The target was the peptidase C51 domain of Crithidia fasciculata glutathionylspermidine synthase: CLPLSSFERKAPCKQPYRKMGVKWQCVEFVRRYLASRKAVWMTSLCTAEEVWREENLFVDVRDGRPVEVVRTPNKSTGPAPAVADIVVWGEGPETPFGHVAIVTEVCASCVRVAEQNQGFEKWPEDVPFSREIAMRTTESGEVELLD

The starting design was a 66-residue minibinder: NNADYPKDPEEGGIYMMRLRDVSDATRAELVAILRRRADKAGMKLRDFLRENDIAEEVIDQLLKDQ

The site lay between two stretches of target backbone, E68 to N74 and I86 to E91. The binder's strand, beginning at I14, and the loop before it hydrogen-bonded to both, setting side chains against target W52, F58 and W89. The binder's helices reached target W41, V61 and W123. All structures and binding outcomes here were computed, not measured.

The first variant carried Y5D and G13S, and predicted binding stayed about level with the start. Binder position 5 lost its contacts with target W52 and R71, while S13 kept the backbone hydrogen bond to target G90. Neither mutation was kept.

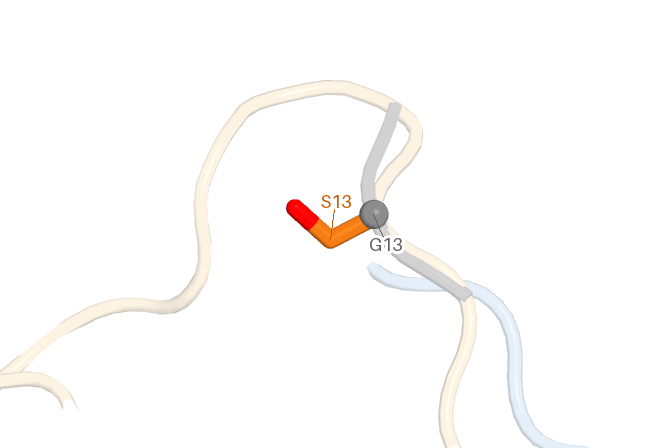
G13S, with no target residue near enough to draw; close-ups show old side chains in gray, new ones in orange and target residues in blue. Only one of the repeated predictions is pictured each time, with dashes for its possible hydrogen bonds; a bond that most other predictions lack is treated as absent in the text.

In terms of predicted binding, E11P with D24E was a slight step backward. Binder position 11 only grazed the target either way, and E24 preserved the salt bridge to target K38, so the contacts offered no clear cause.

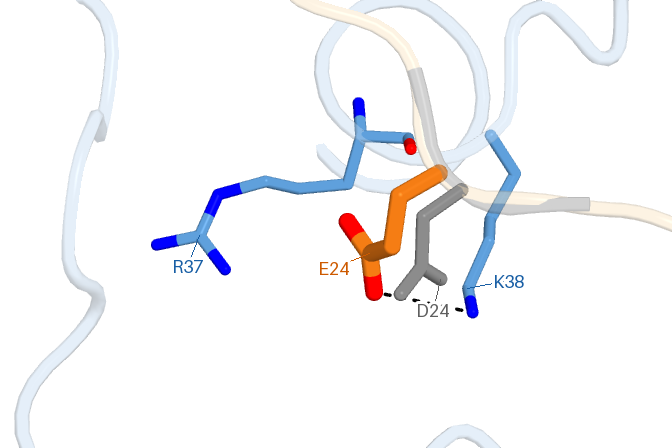
D24E beside target R37 and K38.

For D21G, the computed change in binding was negligible. Neither aspartate nor glycine made a lasting target contact from this end of the binder's strand, and the starting design stayed in place.

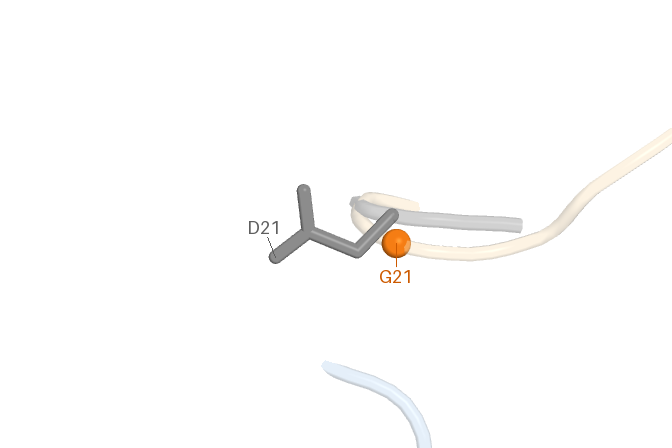
D21G, with no target residue close enough to draw.

The R18Y form was predicted to grip the target more tightly and became the best design so far. Arginine had formed a salt bridge with target D85. Tyrosine gave that up but lay against target V70, P79, A80, P81 and D85 and hydrogen-bonded to the P79 backbone. Covering this largely nonpolar patch with a ring probably outweighed the lost charge pair in this design.

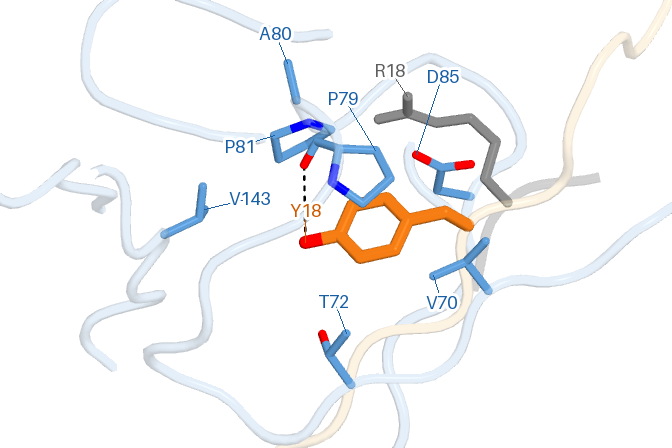
R18Y among target V70, P79, A80, P81 and D85.

Predicted affinity after Y18R, D21G and V22A was reduced relative to the R18Y design. Binder position 18 traded its ring contacts for the salt bridge again, and the shorter A22 scarcely reached target K38 and V40, where valine had rested. Either loss could have contributed.

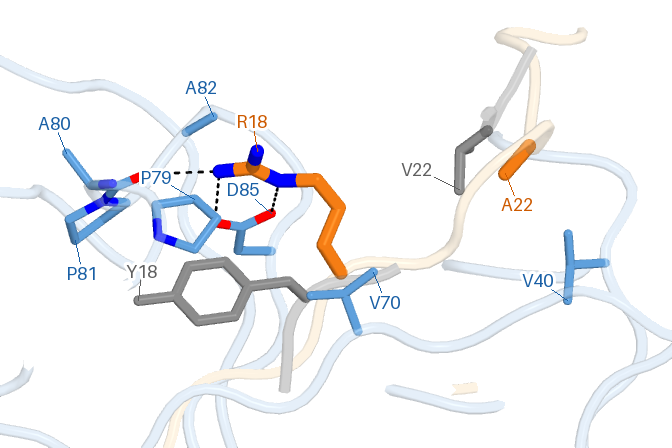
Y18R and V22A with target V40, V70, P79, P81 and D85.

With Y18R, I33S and Q61L, modelled binding deteriorated. Besides the loss of the ring, binder S33 kept target R62 but let go of V61, and position 61 moved from target W123 to F120 and E121. The separate effects could not be assigned.

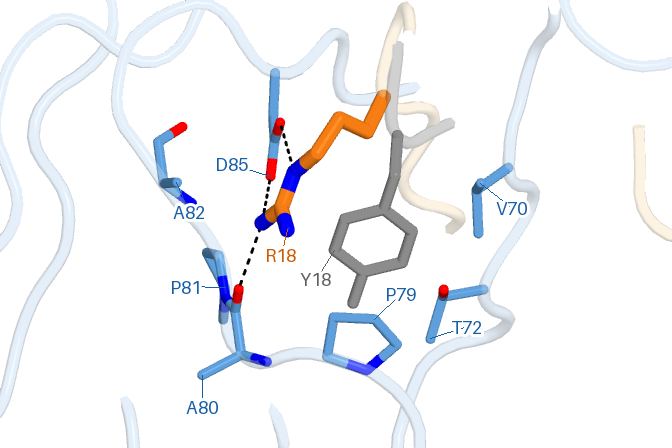
Y18R near target V70, T72, A80 and D85.

Y18R with Q61L was a step backward in predicted binding. Binder L61 now touched target E121 and K122, and R18 again paired with target D85. The binder's I33 was intact, so a decline did not require the serine.

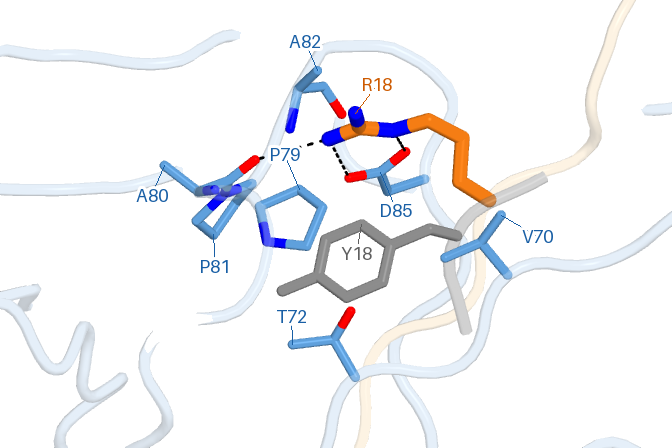
Y18R with target P79, A80, P81 and D85.

For Y18R with V22A, the computed change in binding was a large decrease. The binder lost both the ring's packing and valine's hold on target K38 and V40. The contacts did not explain why this pair fared worse than it had alongside D21G.

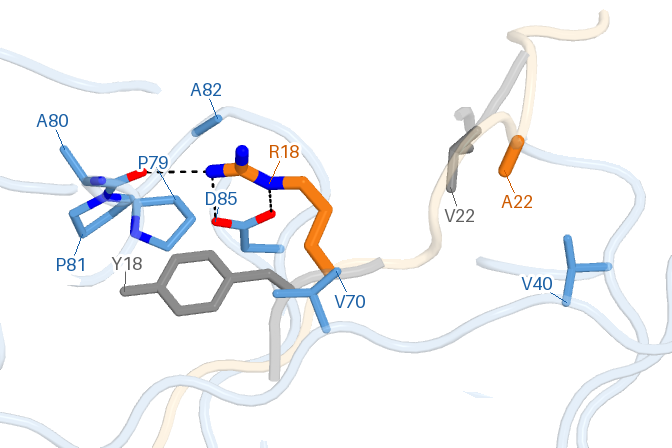
Y18R and V22A near target V40, V70, A80 and D85.

The I54M form was predicted to hold the target less tightly. The longer methionine kept isoleucine's contact with target W41 and also reached V59, but the pose shifted: binder L19 left target F58, and binder R20 left target V70. The local gain may have come at the strand's expense.

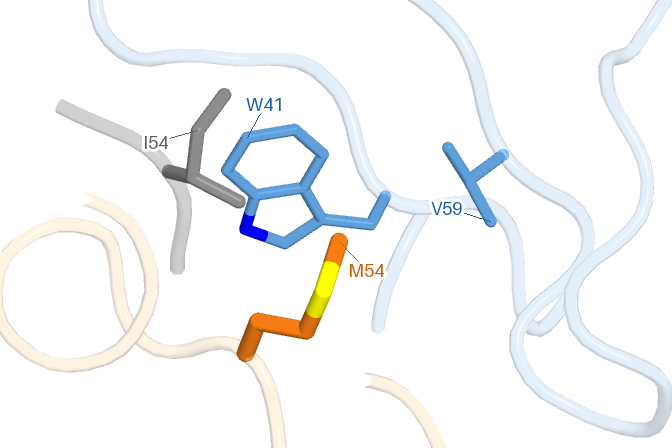
I54M with target W41 and V59, the old binder laid onto the new pose.

Expected affinity after N2W, K7Y and P9Y was reduced. Binder Y9 added contacts with target W89 and G90, but Y7 exchanged a salt bridge to target E55 for packing against W52 and P73, and binder W2 left target V70 and R71 for R53. The added aromatic surface apparently did not repay the lost polar contacts.

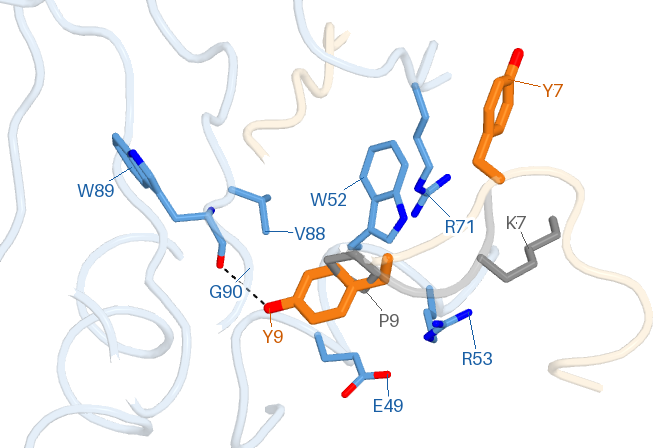
P9Y and K7Y among target E49, W52, R53, W89 and G90.

With D21G alone on the R18Y design, predicted binding deteriorated. Aspartate had only brushed target D60, and glycine only brushed target R65. These faint contacts did not explain why a mutation that was neutral on the starting design cost something here.

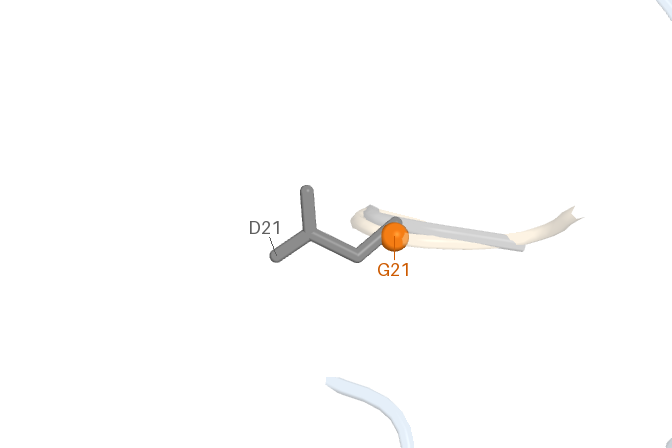
D21G, without any target residue in drawing range.

In terms of modelled binding, Y18R, V22S and F48Y together were a step backward. The pose shifted, binder position 22 moved from target K38 and V40 to R65, and binder Y48 lost phenylalanine's contacts with target L4 and W41. With the ring at 18 also gone, several nonpolar contacts had disappeared at once.

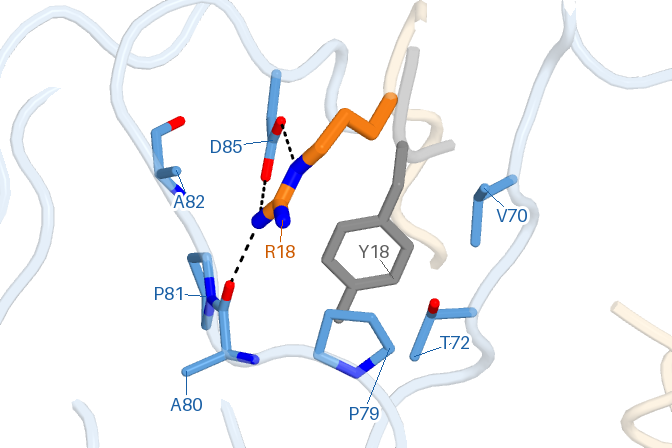
Y18R beside target V70, P79, P81 and D85.

For K7N, G13R and L19I, the computed change in binding was a large decrease, and the binder could not be placed reliably. Its K7 had paired with target E55, its G13 had bonded to target G90, and its L19 had nestled among target L34, F58, V67, V69 and I86. A β-branched isoleucine might fit that pocket poorly, but no mutation was isolated.

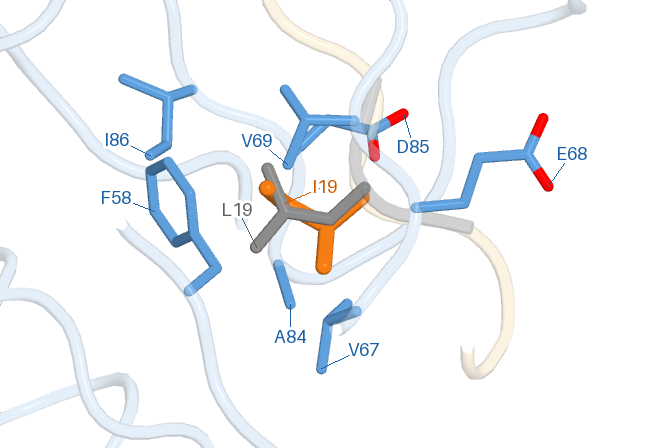
L19I among target F58, V67, V69 and I86.

The D21Y form was predicted to grip far less tightly and yielded no trustworthy pose. The small aspartate had sat just within reach of target D60, so there may have been no room for a ring at the end of the strand.

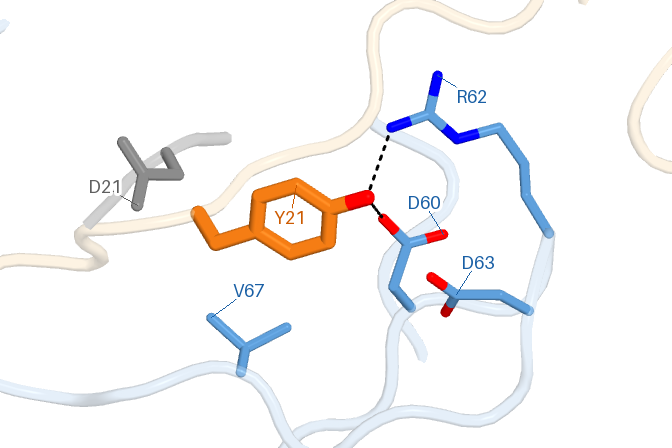
D21Y near target D60, R62, D63 and V67.

Predicted affinity after G13L and A55T was reduced. Binder L13 kept the backbone bond to target G90 but gained no packing for its bulk, while T55 loosened alanine's contact with target R32. Which mattered more was unclear.

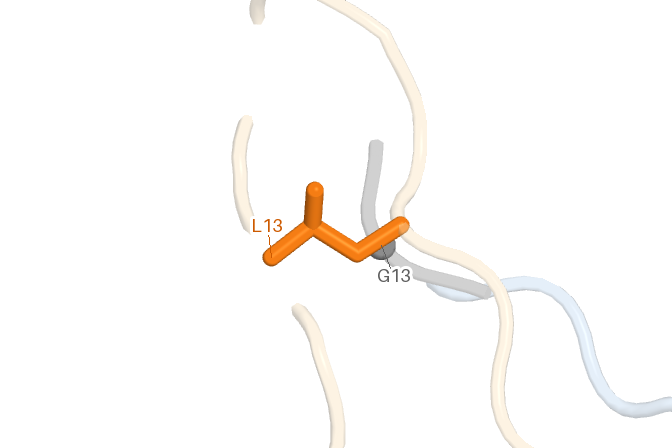
G13L, with no target residue near enough to show.

With I33S and I54M, predicted binding improved, and this variant replaced R18Y alone as the best design so far. The pose shifted: binder S33 released target V61 and R62, and M54 lay against target W41 and V59. Binder D21 gained a backbone bond to target E68, extending the strand pairing. Since I54M alone had been unfavorable, shrinking position 33 probably let the methionine-bearing binder settle into a better placement.

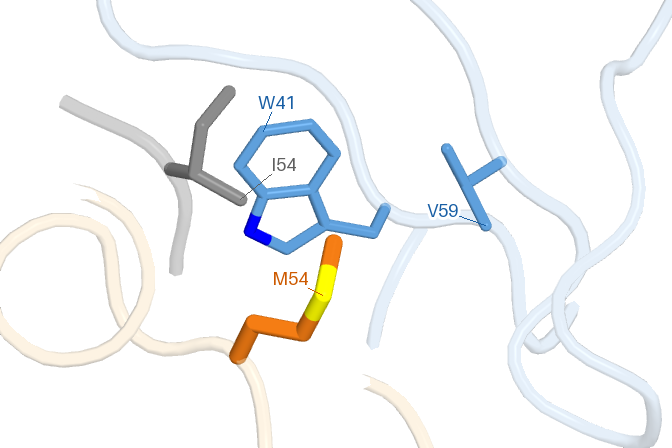
I54M against target W41 and V59, with the old binder overlaid on the new pose.

On that design, Y18R, D21G and V22A were a slight improvement in predicted binding and were carried forward. Binder R18 regained its salt bridge to target D85, G21 kept the bond to target E68, and A22 still touched target R65, though no longer D60. Binder L19 recovered target V40 and F58. The same trio had hurt earlier, which suggested that the shifted pose had changed what these positions needed.

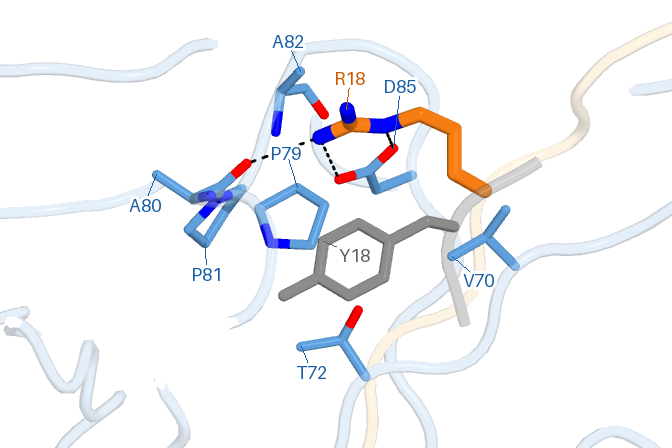
Y18R among target V70, T72, A80, P81 and D85.

Predicted affinity after R20V was slightly improved, and the mutation was kept. Like arginine, valine bonded to the backbone of target E68 and rested against E68 and V70. With those contacts unchanged, valine's preference for β-strands was a plausible explanation.

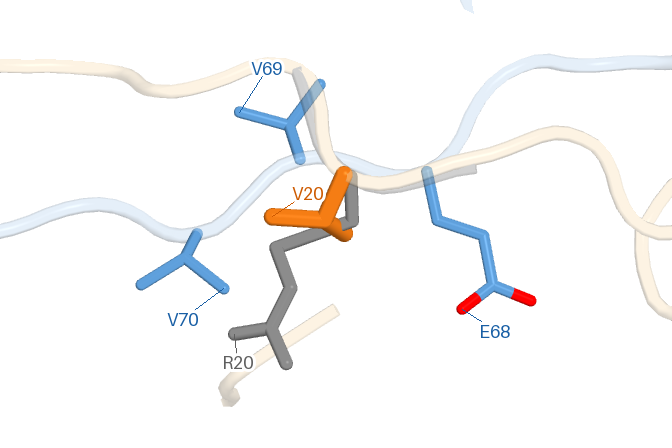
R20V beside target E68, V69 and V70.

The best design overall differed from the start by R20V, D21G, V22A, I33S and I54M, and was predicted to bind far better: NNADYPKDPEEGGIYMMRLVGASDATRAELVASLRRRADKAGMKLRDFLRENDMAEEVIDQLLKDQ

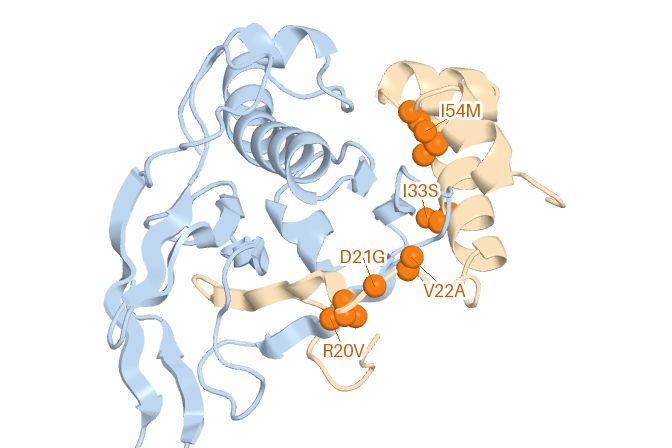
The final complex, with the target pale blue, the binder pale orange and side chains that differ from the start as orange spheres.

The predictions favored a binder strand that paired with target backbone on both edges and stayed bonded through position 21. Its nonpolar side chains formed the core: I14 and M16 on target L145, Y15 on target W52 and P73, and M17 and L19 around target F58. Of these only L19 was mutated, and never alone, so their importance was inferred from contacts. Binder position 18 favored tyrosine in the original pose but accepted arginine in the shifted one, and position 20 slightly favored valine.

Outside the strand, the predictions favored methionine at binder position 54, against target W41 and V59, when paired with a small serine at 33. They disfavored a bulky ring at binder position 21, and combinations that put large residues at 13 or loaded the N-terminal loop with aromatics. Shortening binder positions 21 and 22 together was favorable only with Y18R in the shifted pose, so a result from one pose was an unreliable guide to another.